# Shaping a minibinder against a YwpF-like protein

The target is a YwpF-like family protein from Bacillaceae, and the starting design is a helical minibinder of 73 residues that has no well-defined position on it. All structures and outcomes here are model predictions, untested in the laboratory.

Target sequence: MKTFRLVALTILNDDELQVSKQGISLLDGLIINKEDGENRWLLDILIVPDYLHLFNELHKQSQTKSIPIQTVISKKDNDPATMSVKVKKITTMGDSVSVLMDGVLINRRTKRAEILLTDLLQRGLHGEQLLQEFKQQLNNNSR

Starting design: MKSEEAKAKAKEMIDNVAENGTGLRKALDFLEENFPDIYAAFEMWRNRYGKRKPTPETNKLFAEILRELLEDQ

Folding the sequences together gives this model.
């Protein structure tokens, strides 16, 4: 179990809450990698109350589906990581609000690779042909 | 050897805090002795929020966090 500072958070939920991409100003943030082999994380953010309506709506939405977010961990110049989260609990702490979230790390390169591999297997590719086609299509997309 | 008894007791204490908002200190003392890495992770988290006055609501939040940390054991 590894604990990191969460330095930036962006909501990617399109259209359902009328929030397309919205950066959240964090007073502080903590993210814990559960290291369970399932890419599960626990997130807690400290925010000003101005965000309370937004997170109340996301909490309601979390009852039926997860919310895509981007996170920046440890240092501001690190690459963002995409996670799928559910809001678990919102707690008012005087002049600030704590939002507790469960998350699963989404590796878009790994997800794309899984989809591609599944497609190639369904087409009947095997062995060396599978490997070469997989490498070729994966490299073309990484451009 | 960590026993299922220690995990079951920790869960019982954490569940009581989640329900009633009381007994957090007793649960943390037990975790410090029996699950020191959970205790350390929680204390790092708590220190980021400063030393706010405990309320039943904040204690219930902390119990939810501890429950998630314990489930990974």
């Amino acid at each position: 179990m590894k604990t990191f500072r969460l330095v930036a958070l962006t909501i990617l939920n399109d259209d359902e809450l009328q929030v397309s991409k919205q950066g959240i100003s964090l007073l502080d943030g903590l993210i814990i990698n559960k290291e369970d082999g399932e890419n599960r994380w626990l997130l807690d953010i400290l925010i000003v109350p101005d965000y309370l309506h937004l997170f109340n709506e996301l909490h309601k939405q979390s009852q039926t589906k997860s919310i895509p977010i981007q996170t920046v961990i440890s240092k501001k110049d690190n690459d963002p990581a995409t996670m799928s989260v559910k809001v678990k609990k919102i707690t008012t702490m005087g002049d600030s609000v704590s939002v507790l979230m469960d998350g699963v790390l989404i590796n878009r390169r790994t997800k794309r690779a899984e989809i591609l591999l599944t497609d190639l297997l369904q087409r009947g590719l095997h062995g060396e042909q599978l490997l070469q086609e997989f490498k070729q299509q994966l490299n073309n997309n990484s451009r | 050897m960590k026993s299922e008894e220690a995990k079951a007791k920790a869960k019982e204490m954490i569940d009581n805090v989640a329900e009633n908002g009381t007994g957090l200190r007793k649960a943390l003392d037990f975790l410090e002795e029996n699950f020191p890495d959970i205790y350390a992770a929680f204390e790092m988290w708590r220190n980021r929020y400063g030393k706010r006055k405990p309320t039943p609501e904040t204690n219930k939040l902390f119990a939810e966090i501890l429950r998630e940390l314990l489930e990974d054991q």

Each round mutates the working design, the best so far, and is compared with it. Target residues are marked as such; all others belong to the binder.

## Helix 3, helix 4 and the loop between them

What happens with Tyr49→Glu in the loop, plus Glu64→Asn and Leu69→Met in helix 4, none of which has known contacts yet? The variant ranks worse and is dropped. It too lacks a reliable placement, so no contact explains the result.

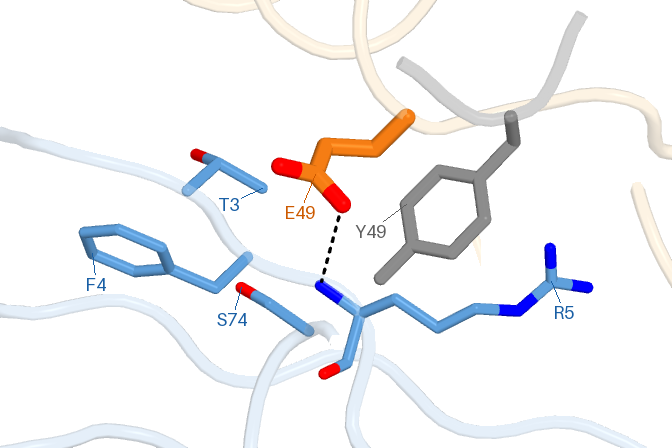
Tyr49→Glu near target Thr3, Phe4 and Arg5, with the old binder overlaid on the new pose; close-ups show old side chains gray, new ones orange and target residues blue. Each close-up shows one of several predicted models, with close polar atoms joined by dashes; the description keeps to bonds found in a majority of the models.

How does Tyr49→Lys fare, paired with Glu57→Asp in helix 4? Predicted affinity decreases, and the starting design stays. The binding position remains uncertain, although both rounds remove Tyr49, hinting that its ring is useful.

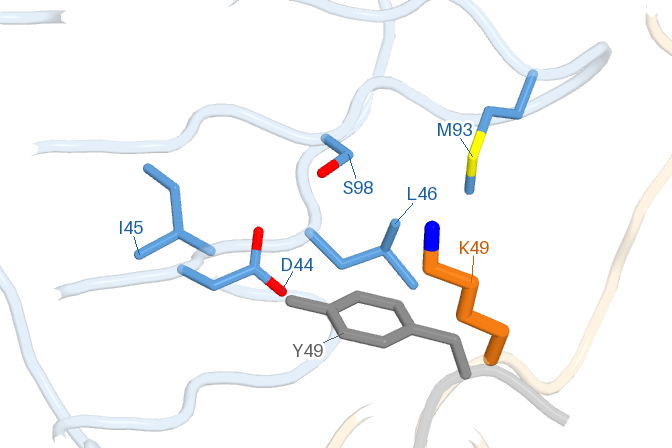
Tyr49→Lys beside target Asp44, Leu46 and Met93.

What follows from Met1→Pro at the N-terminus and Arg48→Met in helix 3, again with no established contacts? Predicted binding is improved, and this becomes the working design. A definite pose emerges, with Met48 lying against target Asp28, Gly29, Leu30 and Asp44, while Pro1 makes no lasting contact. A flexible, uncharged side chain probably suits the surface around that glycine and leucine, though neither mutation is tested alone.

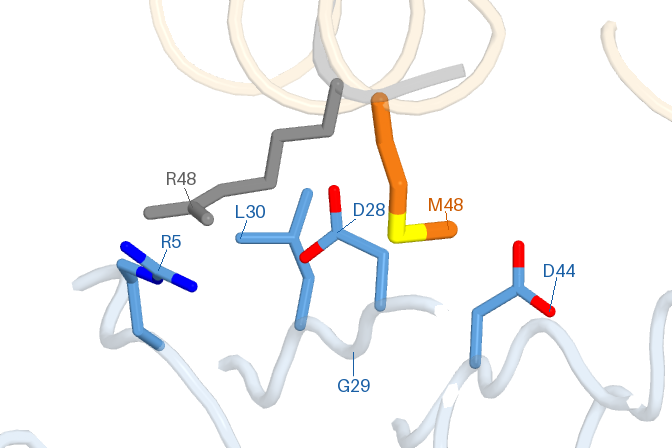
Arg48→Met with target Arg5, Asp28, Gly29, Leu30 and Asp44.

Met48 now occupies that patch, and Tyr49 hydrogen-bonds to target Asp44 and Ser98. Leu69 touches target Met1 and Ile32, and Asp72 touches target Lys34. What comes of Met48→Phe, Tyr49→Asn, Leu69→Ile and Asp72→Ser? The result is a large predicted loss, and the variant is discarded. The pose becomes uncertain, perhaps because phenylalanine is too rigid and asparagine too short to replace tyrosine.

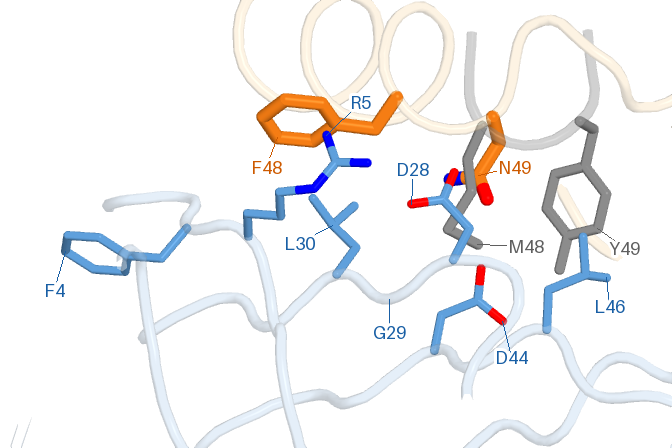
Met48→Phe and Tyr49→Asn near target Asp28, Leu30, Asp44 and Leu46.

In helix 3, Asp37 has no regular partner, while Met44 rests on target Thr3 and Leu30. What do Asp37→Glu and Met44→Arg do? The pair is predicted to be neutral and is not kept. Glu37 hydrogen-bonds to the backbone of target Met1, but Arg44 retains only target Thr3, so the changes may offset each other.

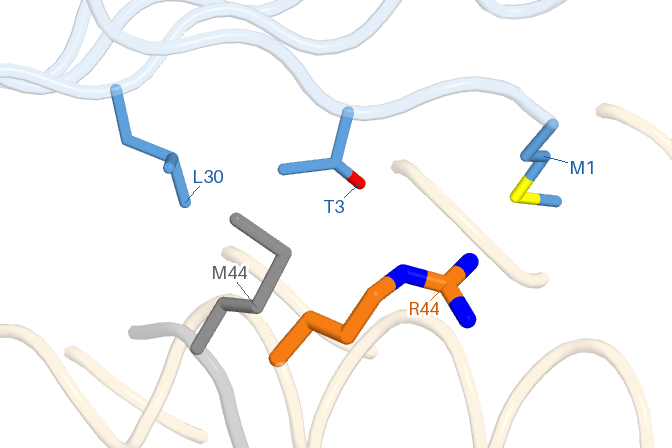
Met44→Arg with target Met1, Thr3 and Leu30.

Arg52 forms a salt bridge with target Asp95, and Glu68 forms them with target Lys34 and Lys88. How does the design respond to Arg52→Gln and Glu68→Asp, with Met48→Gln and Leu69→Arg at the packing sites already described? Predicted affinity decreases sharply, so none is kept. No dependable pose remains. Plausibly, two hydrophobic contacts turn polar while the salt bridges lose charge or reach.

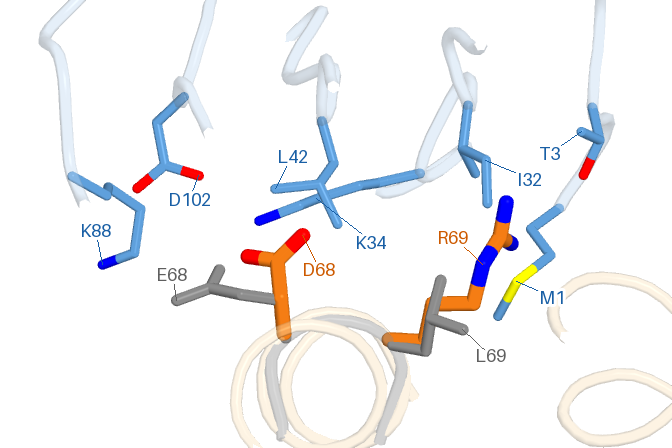
Glu68→Asp and Leu69→Arg, overlaid on the earlier design's pose, near target Ile32, Lys34 and Lys88.

Ile38 only grazes target Met1, and Glu57 grazes target Thr91. What if Ile38→Leu and Glu57→Leu accompany Arg52→Ala and Glu68→Ile at the salt-bridging positions? This set ranks far worse and is set aside. The binder loses its defined placement, possibly because neither alanine nor isoleucine can pair with a charge.

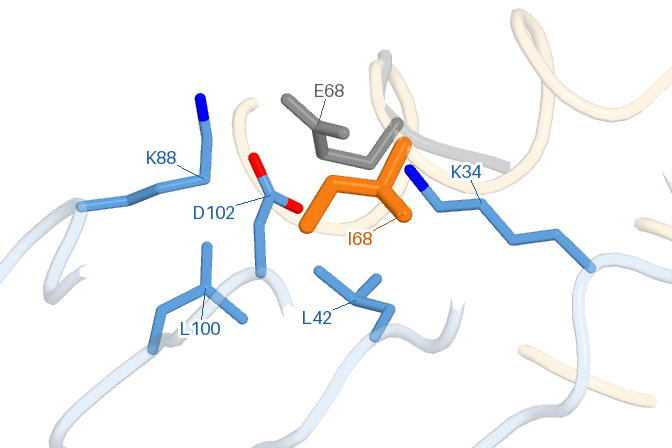
Glu68→Ile, overlaid on the earlier design's pose, with target Lys34, Leu42 and Lys88.

Ile65 sits against target Leu100. What is the effect of Ile65→Tyr, together with Arg52→Phe and Glu68→Arg at those same charged sites? Predicted binding is greatly reduced, and the working design stands. The pose is again unresolved. Arginine would face the target lysines that attracted glutamate, and tyrosine may crowd the interface.

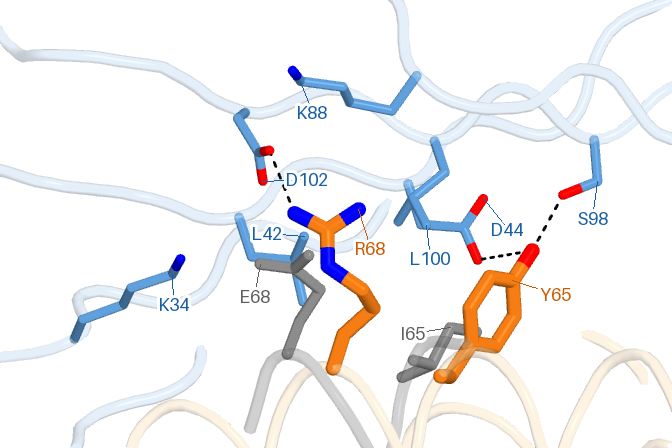
Glu68→Arg and Ile65→Tyr near target Lys34, Lys88 and Leu100.

Met44 and Met48 both touch target Leu30. How do Met44→Phe and Met48→Trp perform, with Glu57→Lys beside target Thr91? They are predicted to be deleterious and are dropped. The model cannot place the variant reliably; stiff rings may fit this surface less readily than methionine does.

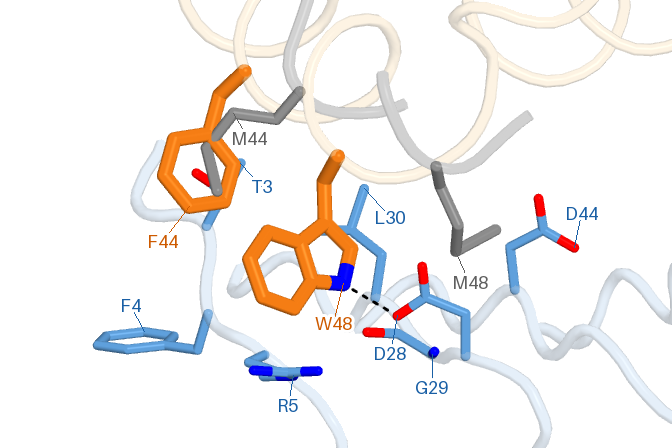
Met48→Trp and Met44→Phe near target Thr3, Gly29 and Leu30.

Trp45 covers target Leu30, Ile32 and Leu42 and hydrogen-bonds to target Asp44, while Leu61 contacts target Thr91. What results from Trp45→Leu, Leu61→Val and Met48→Arg? The predicted loss is large, and nothing carries forward. The defined pose disappears, which fits both losing a broad ring and restoring the arginine of the unplaced starting design.

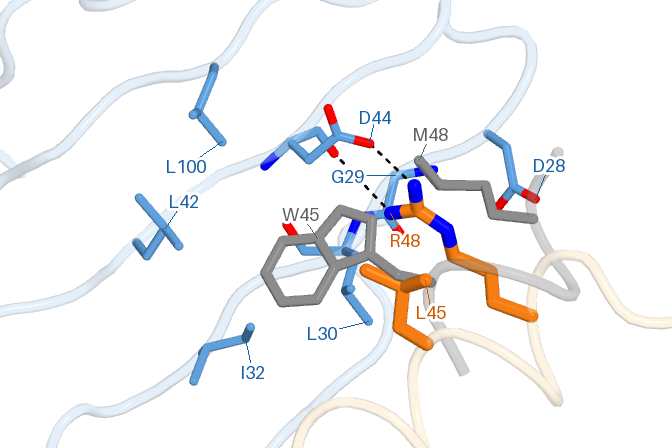
Met48→Arg and Trp45→Leu near target Leu30, Ile32, Leu42 and Asp44.

## The helical core and the target's strands

Ile14 in helix 1, Glu32 in helix 2 and Asp37 make no persistent target contacts. What do Ile14→Leu, Glu32→Lys and Asp37→Glu bring? Predicted affinity increases, and all three enter the working design. None of the new residues engages the target, though Thr58 now meets target Met93. The effect may be indirect, since leucine and glutamate generally favor helices more than the residues they replace.

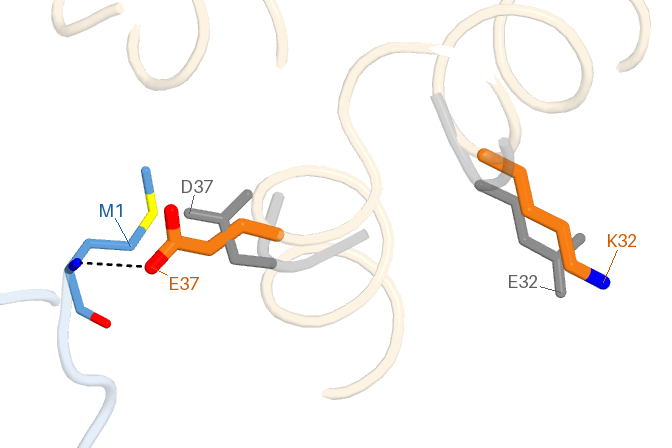
Asp37→Glu and Glu32→Lys, shown with target Met1.

Ile38 and Ala41 lie by target Met1, Leu61 now touches target Lys89, and Glu64 touches target Lys89 and Leu100. How do Ile38→Leu, Ala41→Val, Leu61→Val and Glu64→Asn fare? Together they give a predicted gain and are carried forward. Leu38 and Val41 rest on target Met1, Val61 meets target Thr91, Met93 and Ser98, and Asn64 keeps target Lys89. The smaller valine may let helix 4 settle onto the strands, outweighing the contacts that Trp45 and Met48 lose with target Asp44.

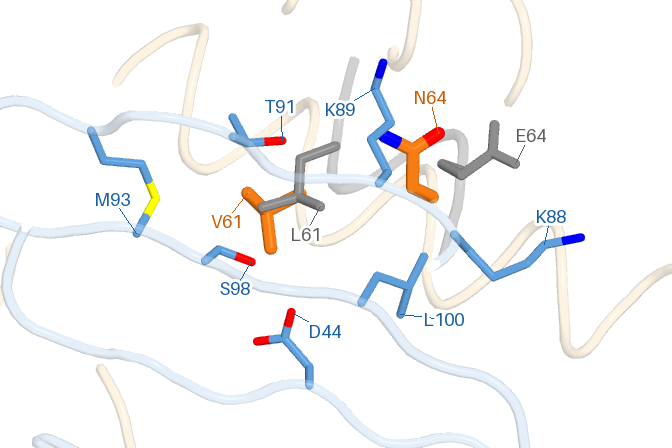
Leu61→Val and Glu64→Asn with target Lys89, Thr91, Met93 and Ser98.

Met44 now lies against target Thr3 and Phe4, whereas Asn16 and Pro54 have no stable partners. What about Asn16→Arg, Met44→Arg and Pro54→Leu? Predicted binding is essentially unchanged, so the working design stays. Arg44 touches target Thr3 without a hydrogen bond, and the other two remain unengaged, apparently adding little.

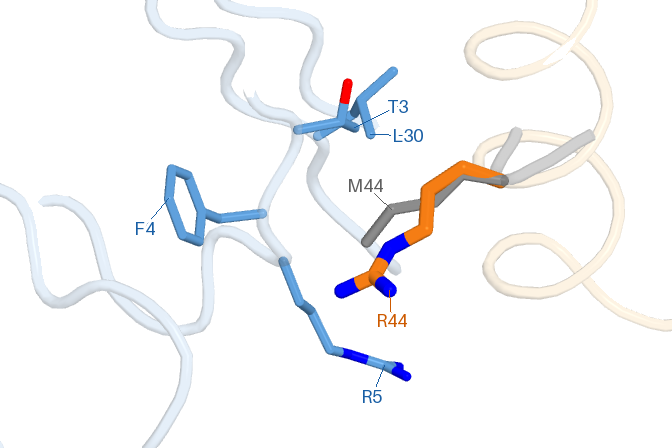
Met44→Arg with target Thr3, Phe4 and Arg5.

Tyr49 hydrogen-bonds to target Asp44, Glu68 leans on target Leu42, and Leu69 contacts target Met1, Ile32 and Leu42. Where do Tyr49→Leu, Glu68→Arg and Leu69→Ala lead? The variant ranks far worse and is discarded. Its placement becomes uncertain, plausibly because leucine cannot supply that hydrogen bond and alanine leaves the hydrophobic patch uncovered.

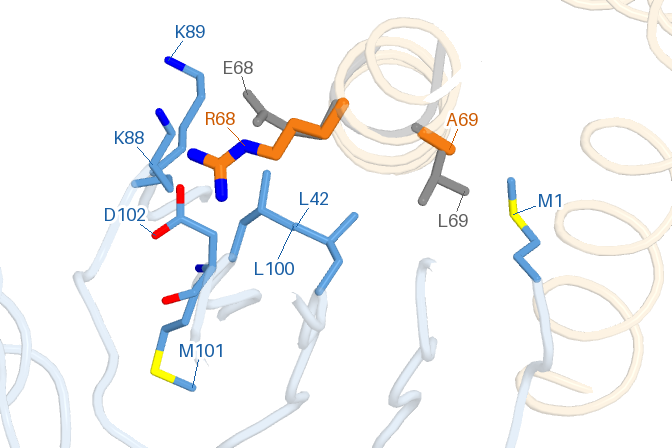
Glu68→Arg and Leu69→Ala, overlaid on the earlier design's pose, near target Met1, Leu42 and Lys88.

## The target's first strand and the binder's outer positions

Met44 still touches target Thr3 and Phe4, while Ala63 and Glu71 form no consistent contacts. What happens when Met44→Arg comes with Ala63→Gly and Glu71→Pro? Predicted affinity increases greatly, making this the working design. Arg44 hydrogen-bonds to both the backbone and side chain of target Thr3, which Trp45 also bonds to and Val41 touches. Gly63 and Pro71 make no contact. Since Arg44 appeared in two neutral rounds, these partners may adjust the binder so that its long side chain can form the bonds.

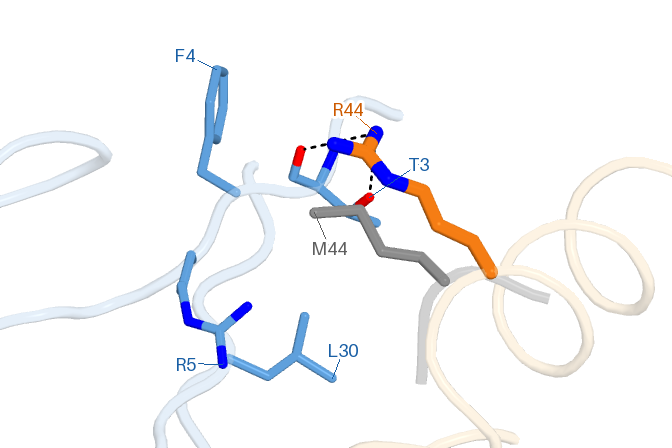
Met44→Arg beside target Thr3, Phe4, Arg5 and Leu30.

Arg44 and Trp45 now hold target Thr3, Met48 covers target Asp28 to Leu30, and Asn64 brushes target Lys89 and Leu100. What follows from Arg44→Val, Trp45→Ser, Met48→Arg and Asn64→Glu? Predicted binding is sharply reduced, and the set is dropped. Val44 and Ser45 scarcely reach the target, and Arg48 sits near the like charge of target Arg5. Lost bonds and repulsion probably outweigh the closer packing of Glu64.

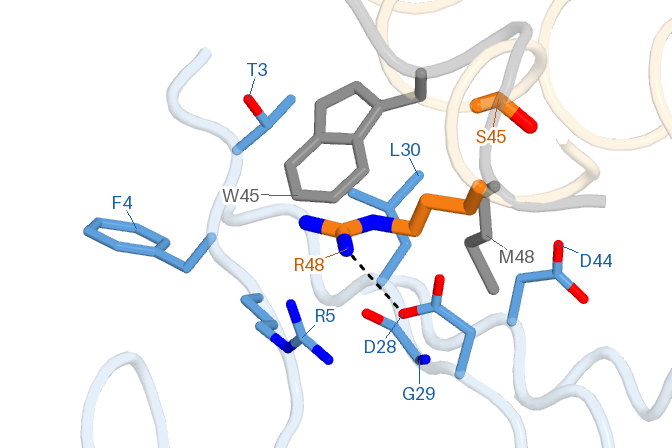
Met48→Arg and Trp45→Ser with target Thr3, Arg5 and Leu30.

Arg25 in helix 2, Pro54 in the loop and Phe62 in helix 4 have no steady hold on the target. How do Arg25→Asp, Pro54→Leu and Phe62→Met compare? They give a predicted loss and are not retained. The replacements make no contact either, yet Arg44 and Trp45 each lose a hydrogen bond to target Thr3, suggesting that changes within the binder shift helix 3.

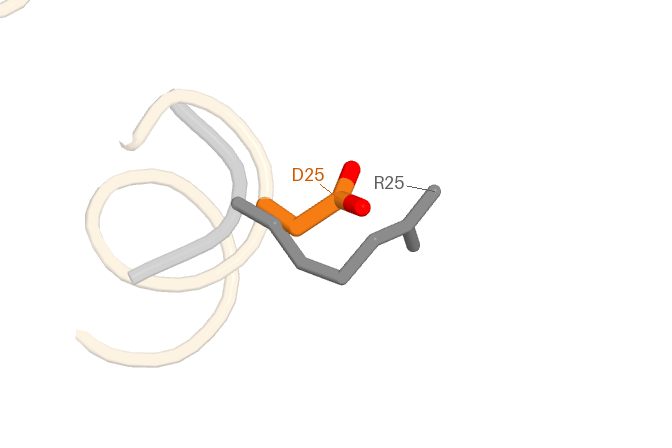
Arg25→Asp, with no target residue near enough to be drawn.

Lys11 in helix 1 and Thr22 in a loop also lack target partners. What do Lys11→Arg and Thr22→Lys do alongside Arg25→Asp? The combination is predicted to be deleterious, leaving the working design in place. None touches the target, but Trp45 loses hold of target Thr3 and Phe4. Asp25, shared with the previous round, is a possible cause, though the contacts do not show how.

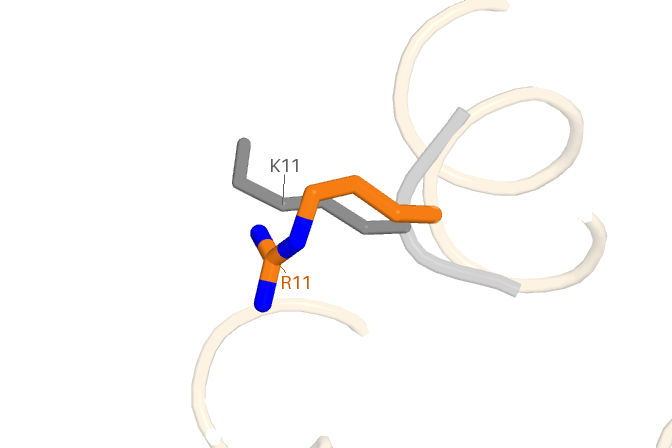
Lys11→Arg, with no target residue in range.

Trp45 hydrogen-bonds to target Thr3 and spreads over target Phe4, Arg5 and Leu30. What is the outcome of Trp45→Ala, with Pro54→Leu at a position that makes no contact? Predicted affinity decreases, and the pair is dropped. Ala45 only skims target Leu30, and Arg44 loses a bond to target Thr3. Leu54 appeared in a neutral round, so the missing ring is the likelier cause.

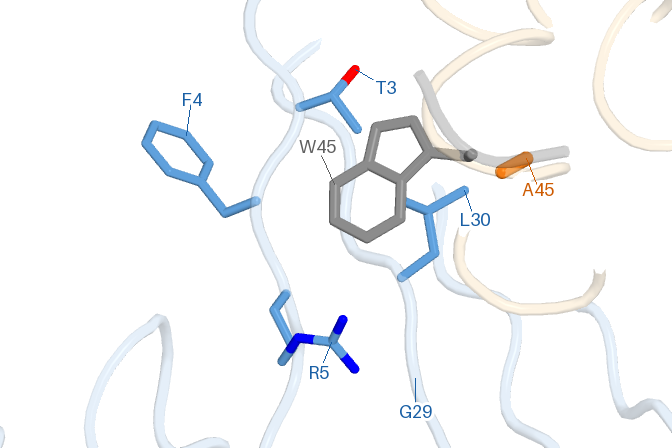
Trp45→Ala with target Thr3, Phe4, Arg5 and Leu30.

## What this target wants from a binder

The best design comes from the round combining Met44→Arg, Ala63→Gly and Glu71→Pro. It ranks far better than the start and has a well-defined predicted interface.

Final design: PKSEEAKAKAKEMLDNVAENGTGLRKALDFLKENFPELYAVFERWRNMYGKRKPTPETNKVFGNILRELLPDQ

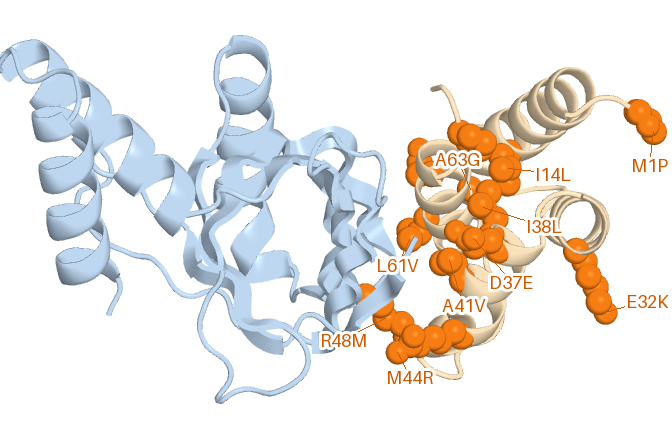
The whole final complex, with the target pale blue, the binder pale orange and side chains that differ from the start as orange spheres.

The predictions favor helices 3 and 4 lying across the target's strands. On helix 3, they favor hydrogen-bond donors for target Thr3: arginine at 44, in the right surroundings, and tryptophan at 45, whose ring also covers neighboring residues. Glu37 and Val41 extend this contact along the target's N-terminus. Position 48 suits flexible, uncharged methionine over target Asp28 to Leu30. In the loop, Tyr49 offers a hydroxyl to target Asp44 and a ring to target Leu46 and Met93.

On helix 4, the predictions favor aliphatic side chains: Val61 against target Thr91 and Ser98, Ile65 against target Asp44, and Leu69 against target Met1, Ile32 and Leu42. Glu68 supplies a negative charge long enough to reach target Lys88.

They disfavor a smaller residue at 45, arginine or aromatic rings at 48, aspartate at 25, and replacement of Tyr49, Glu68 or Leu69. Because mutations come in groups, these preferences are inferences, and positions outside the interface appear to matter too.